# Mutating a minibinder against a DUF1876 protein

The target is a DUF1876 domain-containing protein from Actinomycetes.

Target sequence: MEHTTTWTMNIVIDEHDGQTRAEALLRHGDGTTRTGTGLARRNPRDTDVPEIGDELAVARALADLSHQLLESTATDIEAVTHRPAHLAR

Starting binder sequence: MTPEERRELRELMRQAEELAEELEERGKDELADELLDFLESAYDDYSPPAAPALRKAIEELRERV

Modelled complex:
Amino acid sequence: MEHTTTWTMNIVIDEHDGQTRAEALLRHGDGTTRTGTGLARRNPRDTDVPEIGDELAVARALADLSHQLLESTATDIEAVTHRPAHLAR
Amino acid sequence: MTPEERRELRELMRQAEELAEELEERGKDELADELLDFLESAYDDYSPPAAPALRKAIEELRERV
């Protein structure tokens, strides 16, 4: 397998006190890990659907990981080129 | 957003979460909710203006712990 690498992700969701917190643990191919976190409040007046809080918290955790990967990529490019790198998004 | 701005925003978001927990532990749920409004906005609009808004909210609410 010369052009394939595999990363894995484990997501843990904690619901308590009207809040949902998600942690997304990303394991890279070399075994190093990165964790994204997300939080969502459930408003008891507006909704009583717990799945919405889970989905939002997980979405935010995944966005957090995305930002970390972009930051890491920019840092890695700067280390190789010795020039600033700017990655949008 | 530069890597430095991203790191600053992430750190402020972490601080906001910790402060909101402390405010809740002290029974100041309305203040915690105010801070969480800023934190959730930063999750939804991850951009440079979120950092000064969050920093100001943290500074003001930390005086009330």
């Amino acid at each position: 397998m010369e052009h394939t690498t595999t990363w894995t992700m484990n997501i843990v969701i904690d619901e308590h006190d009207g809040q949902t917190r998600a942690e997304a643990l990303l394991r890279h191919g070399d075994g190093t890990t990165r964790t994204g976190t997300g939080l969502a409040r459930r408003n008891p007046r507006d909704t009583d659907v717990p799945e919405i809080g889970d989905e939002l918290a997980v979405a935010r955790a995944l966005a957090d990981l995305s930002h970390q990967l972009l930051e890491s990529t920019a840092t890695d490019i700067e280390a190789v080129t010795h020039r600033p790198a700017h990655l949008a998004r | 957003m530069t890597p430095e701005e991203r790191r600053e925003l992430r750190e402020l978001m972490r601080q906001a979460e910790e402060l909101a927990e402390e405010l809740e532990e002290r029974g100041k749920d309305e203040l915690a909710d105010e801070l969480l409004d800023f934190l959730e906005s930063a999750y939804d609009d991850y951009s440079p203006p979120a950092a000064p808004a969050l920093r100001k909210a943290i500074e003001e609410l930390r005086e009330r712990v």

All structures here are computed, and every statement about binding is a prediction from a modelled interface rather than a measurement.

## Leu36 to Val and Tyr43 to Phe

What happens when the binder's second helix takes Val in place of Leu36 and Phe in place of Tyr43? The modelled interaction gets weaker. Neither the starting binder nor this variant settles reliably onto the target, so contacts cannot explain the difference. The starting sequence remains the working design.

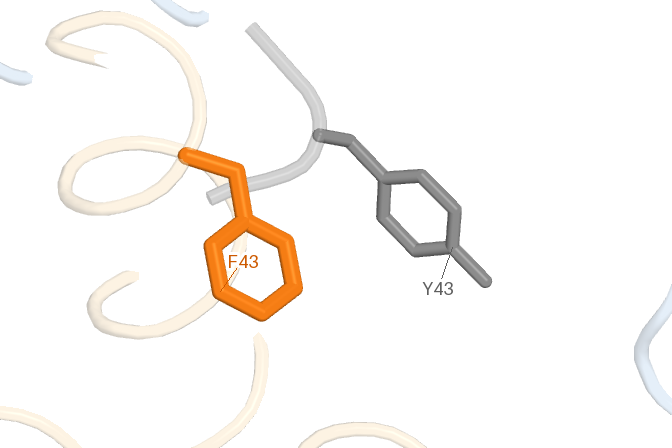
Tyr43 to Phe with no target residue close enough to draw; in the close-ups, old side chains are gray, new ones orange and target residues blue. In every panel, a dashed line is a polar contact in that particular model; the description keeps to bonds found in a majority of the models.

## Arg6 to Phe and Leu36 to Trp

How does the binder fare with Phe replacing Arg6 in the first helix and Trp replacing Leu36 in the second? The modelled interaction gets stronger, and the variant becomes the working design.

The binder now has a well-defined position. Its Phe6 rests against the target's helical residues His67, Gln68 and Glu71, along with loop residue Leu87. Its Trp36 lies on the target's Leu39 and Arg41, both on a strand. Broad rings can cover hydrophobic side chains and the carbon stems of polar ones, so these may act as anchors, though this step cannot divide the credit.

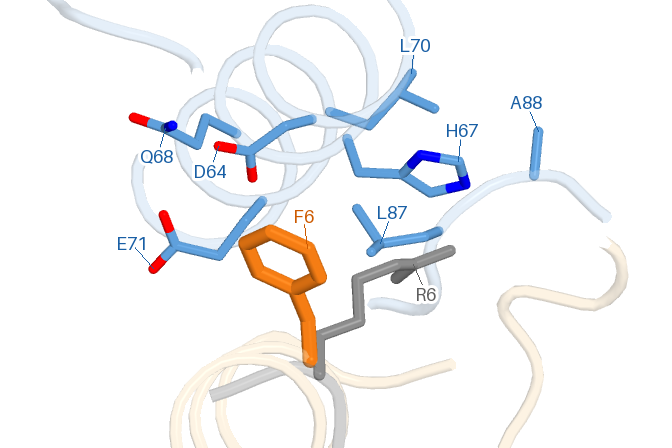
Arg6 to Phe, near the target's His67, Gln68, Leu70, Glu71 and Leu87.

## Arg7 to Ala, Arg14 to Pro, Glu24 to Asp and Asp33 to Ile

What if Arg7 goes to Ala, Arg14 to Pro and Glu24 to Asp in the first helix, with Asp33 to Ile in the second? The modelled interaction becomes much weaker, and the working design stays as it is.

Before the mutations, binder Arg7 forms a salt bridge with target Glu71, and binder Glu24 and Asp33 pair with target Arg41. The variant has no dependable placement. Ala and Ile cannot keep those charge pairs, and proline may disrupt the helix at position 14, which only grazes the target.

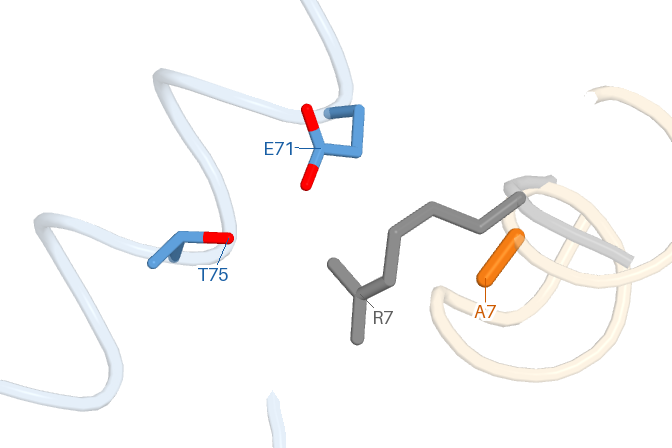
Arg7 to Ala, beside the target's Glu71 and Thr75.

## Arg10 to Gln and Tyr43 to Gln

What do glutamines do in place of Arg10 and Tyr43? They leave the modelled interaction weaker and are not kept.

In the working design, Arg10 reaches from the first helix to the target's Asp64 and Gln68, forming a salt bridge with the aspartate, while Tyr43 leans on target Arg60. After the swap, the binder's position is uncertain. Losing the positive charge opposite Asp64 is a plausible cause, but the two mutations are not separated here.

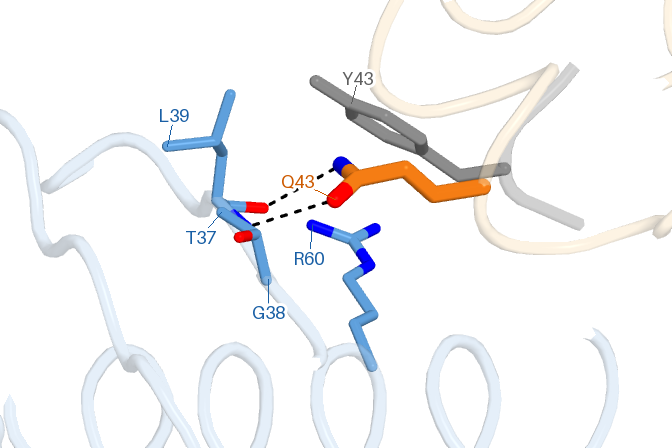
Tyr43 to Gln, with the target's Thr37, Gly38, Leu39 and Arg60.

## Glu21 to Tyr and Ala53 to Lys

What comes of changing Glu21 to Tyr in the first helix and Ala53 to Lys in the third? The modelled interaction weakens sharply, so both are set aside. Neither original residue has a consistent contact with the target, yet the variant loses its defined placement. The contacts offer no explanation, although a long lysine could disturb the binder's own packing.

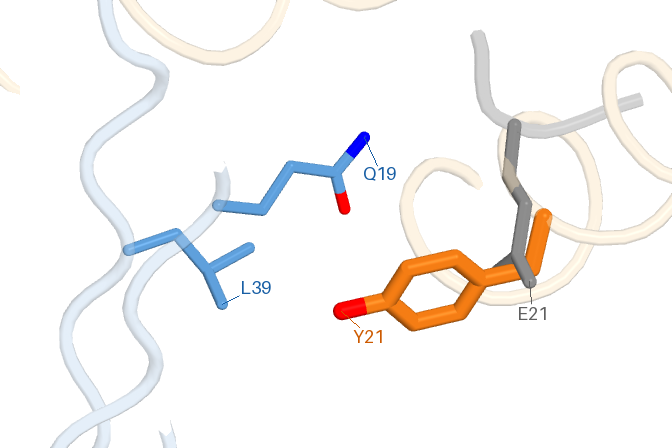
Glu21 to Tyr, near the target's Gln19 and Leu39.

## Pro3 to Ala and Leu39 to Tyr

How does Pro3 to Ala work alongside binder Leu39 to Tyr? The modelled interaction is weaker, and the working design is unchanged.

Pro3, at the start of the first helix, sits against the target's Glu71, Ala74 and Glu78. The binder's Leu39, in the second helix, has no regular partner on the target. With no trustworthy structure for the variant complex, either mutation could be responsible.

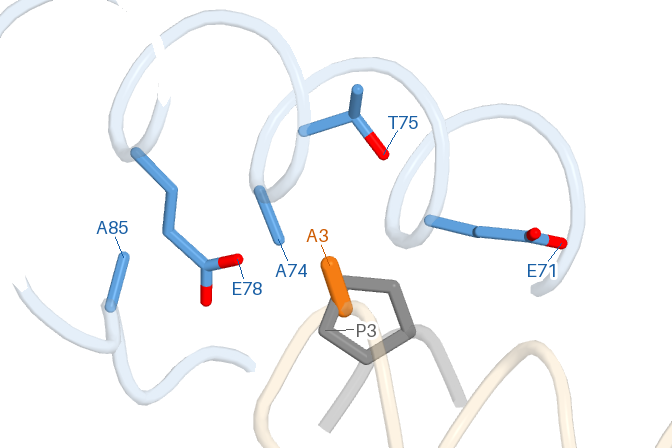
Pro3 to Ala, facing the target's Glu71, Ala74, Thr75, Glu78 and Ala85.

## Pro3 to Ala, Glu21 to Tyr, Tyr43 to Gln and Pro49 to Glu

What happens when Pro3 to Ala, Glu21 to Tyr and Tyr43 to Gln are combined with Pro49 to Glu in the third helix? The modelled interaction strengthens, and all four enter the working design.

The binder's small Ala3 nestles against target Ala74 and Thr75. Nearby, binder Met1 makes a backbone-to-backbone hydrogen bond with target Arg89, binder Phe6 trades target Gln68 for Leu70, and binder Arg7 hydrogen bonds to target Thr75. Binder Gln43 keeps the contact with target Arg60 and adds a hydrogen bond to the backbone of target Leu39. Binder Tyr21 hydrogen bonds to target Gln19, while Glu49 finds no steady partner and binder Glu24 lets go of target Arg41.

Three of these mutations have already appeared in variants predicted to be weaker, a reminder that a group's result says little about each member.

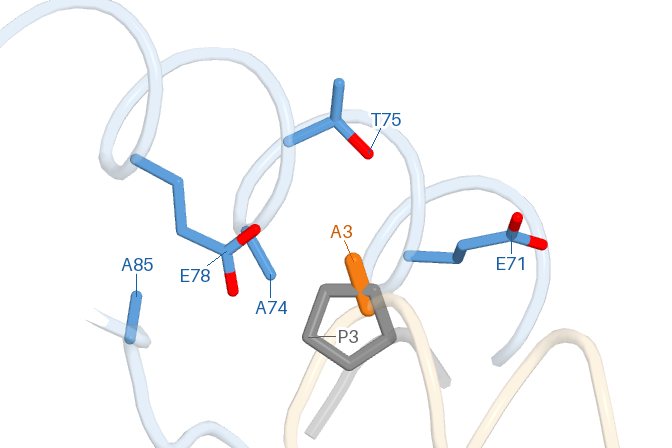
Pro3 to Ala, shown with the target's Glu71, Ala74, Thr75, Glu78 and Ala85.

## Tyr21 to Glu

What does returning Tyr21 to Glu do by itself? The modelled interaction stays about the same, and the working design keeps Tyr. The hydrogen bond to target Gln19 disappears, while binder Asp33 gains a backbone hydrogen bond with target Arg41. This suggests that Tyr21 contributes little to the previous step's gain.

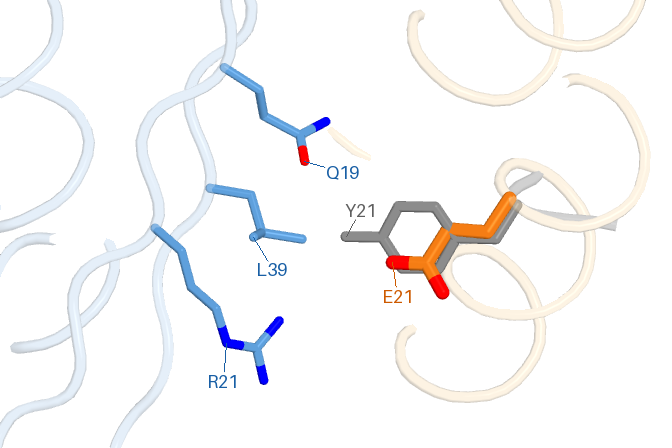
Tyr21 to Glu, near the target's Gln19, Arg21 and Leu39.

## Leu39 to Phe

What if the binder's Leu39 becomes Phe? The modelled interaction gets much stronger, and Phe39 joins the working design.

The binder's leucine only brushes the target's own Leu39, whereas the phenyl ring settles against it. The larger nonpolar side chain probably fills space that leucine leaves open over the strand. Other contacts shift too: binder Ala3 gains a backbone hydrogen bond with target Glu78, binder Tyr21 hydrogen bonds to target Arg21, and binder Glu40 presses against target Arg41. Binder Glu17 leaves target Leu39, and binder Tyr46 loses its hydrogen bond to target Asp64. Since this is the only mutation, the predicted gain belongs to it.

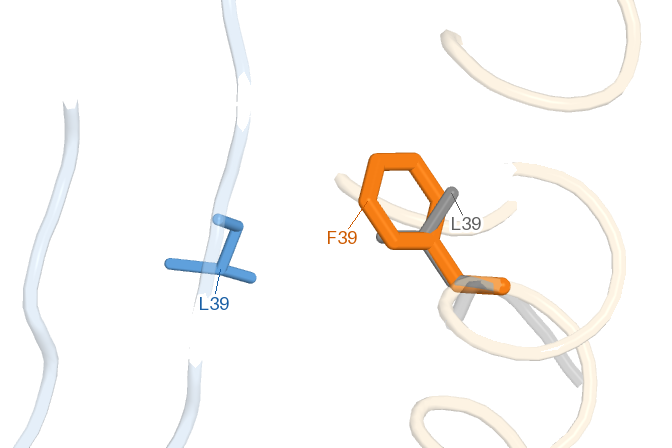
Binder Leu39 to Phe, opposite the target's Leu39.

## Thr2 to Met, Ala3 to His, Phe39 to Ile and Gln43 to Phe

How does the design respond to Thr2 to Met, Ala3 to His, Phe39 to Ile and Gln43 to Phe? Its modelled interaction is far weaker, and none is carried forward.

All four original residues touch the target, including Thr2, which lies against the target's loop residues Pro84 and His86. The variant cannot be placed with confidence. His may crowd the spot by target Ala74 and Thr75, Ile lacks the ring that covers target Leu39, and a Phe side chain cannot supply Gln43's hydrogen bond. Any of these could contribute.

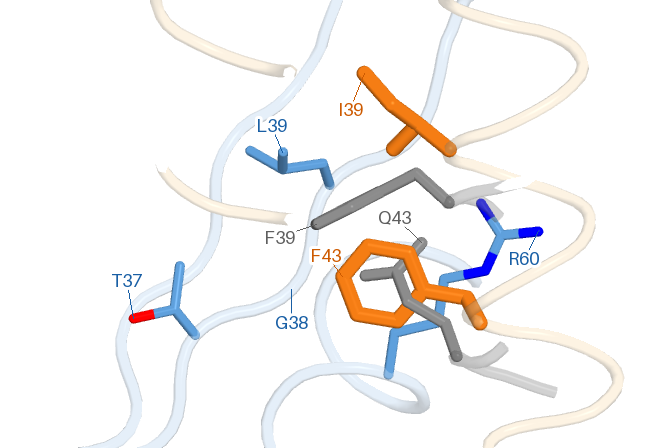
Gln43 to Phe and Phe39 to Ile, with the target's Thr37, Gly38, Leu39 and Arg60.

## Glu40 to Asp

What is the effect of shortening Glu40, in the second helix, to Asp? The modelled interaction is essentially unchanged, so Glu stays. Both acids form salt bridges with the target's Arg41 and Arg60. Asp gives up the close packing against Arg41, and binder Tyr21 loses its bond to target Arg21. The charge appears to matter more here than the exact length.

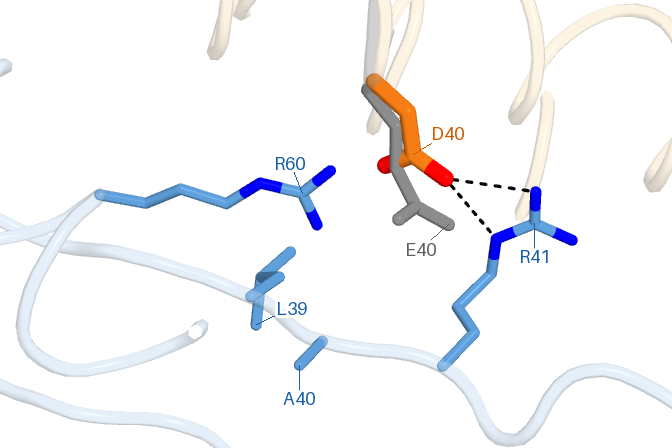
Glu40 to Asp, among the target's Leu39, Ala40, Arg41 and Arg60.

## Arg7 to Gln, Asp33 to Glu, Phe39 to Tyr and Pro48 to Met

What follows from Arg7 to Gln, Asp33 to Glu, Phe39 to Tyr and Pro48 to Met together? The modelled interaction gets much weaker, and the working design stands.

Binder Gln7 keeps neither of arginine's contacts with target Glu71 and Thr75. Binder Met1 loses its backbone bonds to target Leu87 and Arg89, and Ala3 slips off target Ala74. Binder Glu33 only skims target Arg41, and Met48 loses proline's faint contact with target Arg89, though Tyr39 still covers target Leu39. The losses cluster at the binder's N-terminal end, which makes Arg7 to Gln a suspect without proving it the cause.

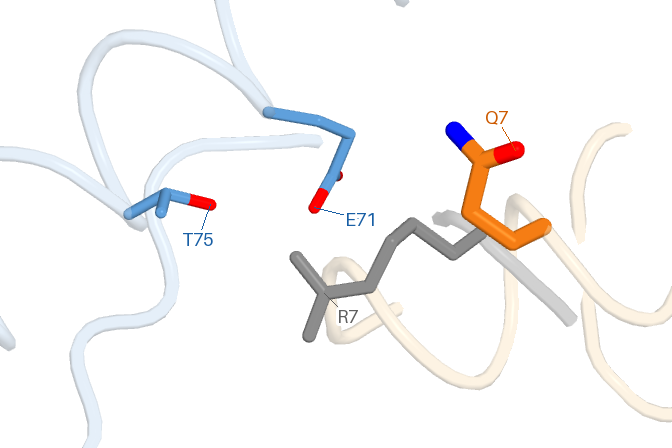
Arg7 to Gln, beside the target's Glu71 and Thr75.

## Leu31 to Ala and Lys56 to Glu

What about Leu31 to Ala in the second helix with Lys56 to Glu in the third? The modelled interaction holds about level, and the pair is not adopted. Neither position makes a lasting contact with the target before or after, which fits the result.

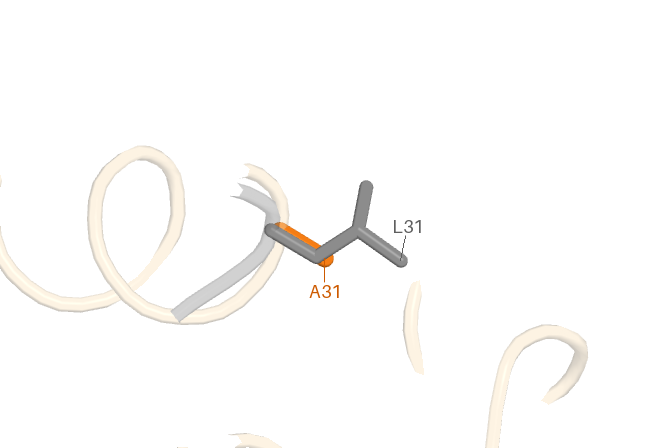
Leu31 to Ala, with no target residue close enough to draw.

## Glu40 to Gly

What happens when Glu40 becomes Gly? The modelled interaction weakens greatly, and Glu40 is retained.

Glycine loses the salt bridges to target Arg41 and Arg60, leaving only a glancing touch on Arg60. Binder Asp37 also loses its bridge to Arg41, although binder Glu24 picks one up. Since Asp is tolerated at position 40, the likely reason is the missing negative charge between the arginines. Glycine may also loosen the helix.

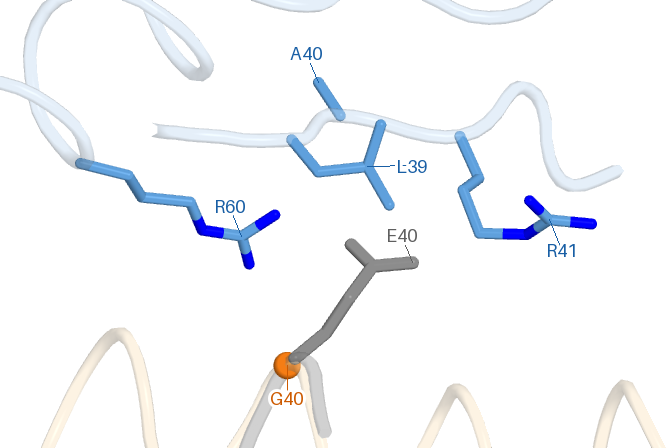
Glu40 to Gly, among the target's Leu39, Ala40, Arg41 and Arg60.

## Lys56 to Glu

How does Lys56 to Glu fare alone? The modelled interaction is about the same, and Lys stays. Neither side chain engages the target, so reversing the charge at this spot on the third helix seems to matter little.

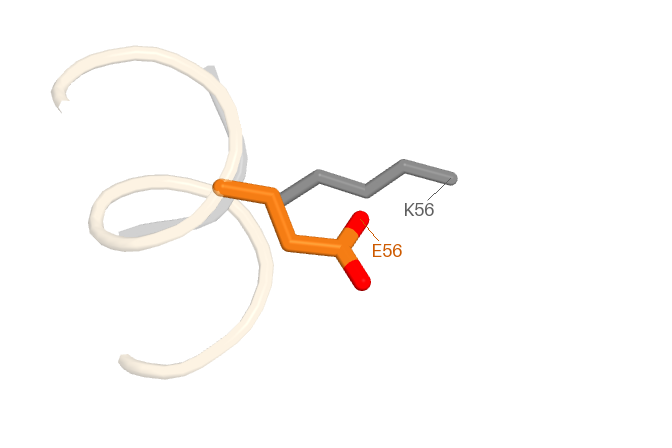
Lys56 to Glu, with no target residue near enough to show.

## Glu40 to Asp and Ala42 to Leu

What if Glu40 to Asp comes with Ala42 to Leu in the same helix? The modelled interaction becomes far weaker, and the pair is dropped.

Binder Asp40 now bridges to target Arg60 but not Arg41. Farther away, binder Ala3 leaves target Ala74 and Thr75, and Met1 loses its backbone bond to target Arg89. Asp40 alone makes little difference, which points to Leu42 or the combination. Position 42 has no steady target contact, so the extra bulk may act by shifting the binder's own helices.

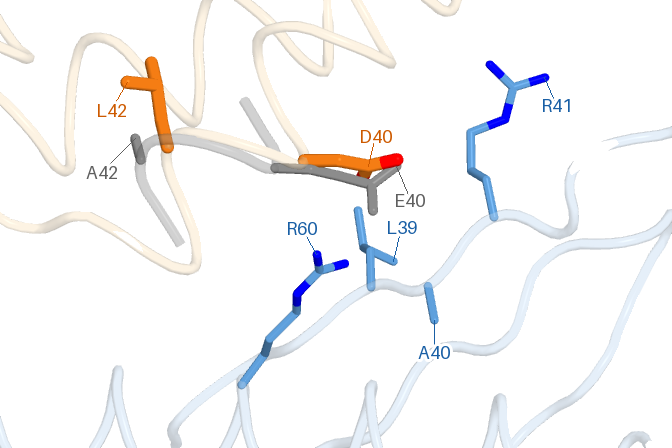
Glu40 to Asp and Ala42 to Leu, with the target's Leu39, Ala40, Arg41 and Arg60.

## Asp33 to Glu

What does lengthening Asp33 to Glu do alone? The modelled interaction shows no real change, and Asp33 remains. Binder Glu33 keeps the salt bridge to target Arg41. Binder Asp37 and Glu40 lose theirs while Glu24 gains one, suggesting that this arginine can switch among nearby acids.

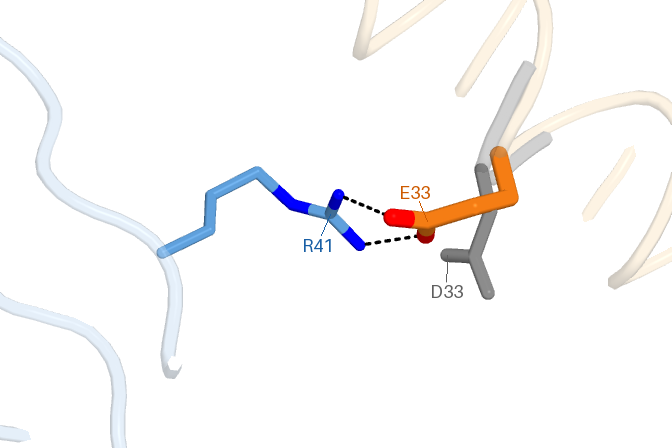
Asp33 to Glu, beside the target's Arg41.

## Asp37 to Glu

And the same lengthening one turn along, Asp37 to Glu? The modelled interaction again stays about level, and the working design keeps Asp. The salt bridge from this position to target Arg41 is lost, perhaps cheaply because binder Asp33 and Glu40 still pair with that arginine.

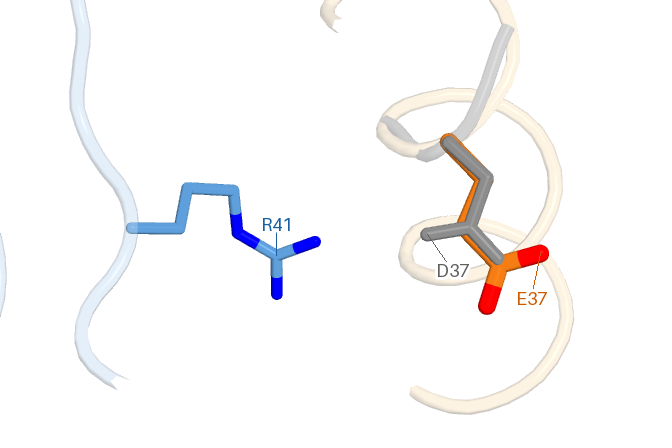
Asp37 to Glu, beside the target's Arg41.

## Ala3 to Gln, Glu24 to Pro, Asp45 to Ser and Tyr46 to Phe

What results from Ala3 to Gln and Glu24 to Pro in the first helix, plus Asp45 to Ser and Tyr46 to Phe in a loop? The modelled interaction is much weaker, and none is kept.

In the working design, Ala3 fits against target Ala74 and Thr75, Asp45 pairs with target Arg89, and Tyr46 rests on target His67. The variant has no reliable placement. Crowding at position 3, the lost charge at 45 and a proline inside the first helix are all plausible causes.

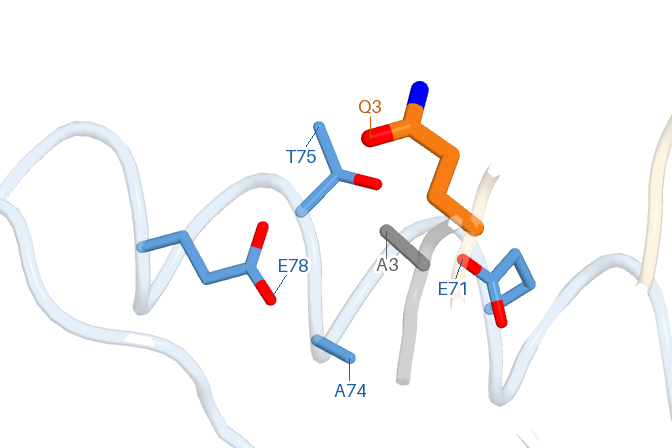
Ala3 to Gln, facing the target's Glu71, Ala74, Thr75 and Glu78.

## The resulting design

The best design overall is the one made by Leu39 to Phe. It also carries Pro3 to Ala, Arg6 to Phe, Glu21 to Tyr, Leu36 to Trp, Tyr43 to Gln and Pro49 to Glu. Its modelled interaction is far stronger than the starting binder's, and its interface is predicted with confidence.

Final binder sequence: MTAEEFRELRELMRQAEELAYELEERGKDELADELWDFFESAQDDYSPEAAPALRKAIEELRERV

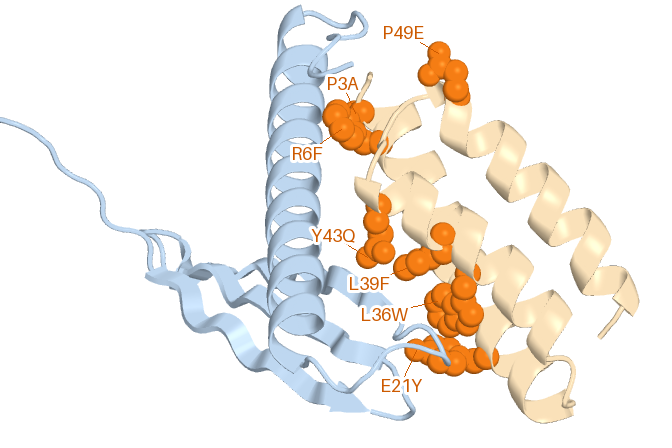
The whole final complex, with the target in pale blue, the binder in pale orange and side chains that differ from the start as orange spheres.

## What this target wants from a binder

The predictions favor aromatic rings on two patches. Binder Trp36 and Phe39 cover the target's strand at Leu39, with Trp36 also reaching Arg41, while binder Phe6 lies on the target's helical His67, Leu70 and Glu71. Phe39 has the clearest support, since its gain is seen in isolation.

Around the rings, they favor complementary charge. An acid at binder position 40, Glu or Asp, suits the target's Arg41 and Arg60, with backing from binder Asp33, Asp37 and Asp44. Binder Asp45 and Glu49 pair with target Arg89 in the final model, while binder Arg7 and Arg10 face the target's Glu71 and Asp64.

Less directly, they favor a small residue at binder position 3, an N-terminus that bonds to the backbone of target Leu87 and Arg89, and a hydrogen-bonding side chain such as Gln at 43. Binder positions 21, 31 and 56 tolerate the changes tried in the later designs.

The predictions weigh most clearly against glycine at binder position 40. On the evidence of grouped mutations, they also discourage prolines within the first helix, removing the charge from Arg7 or Arg10, and larger side chains at Ala3, Ala42 or Ala53.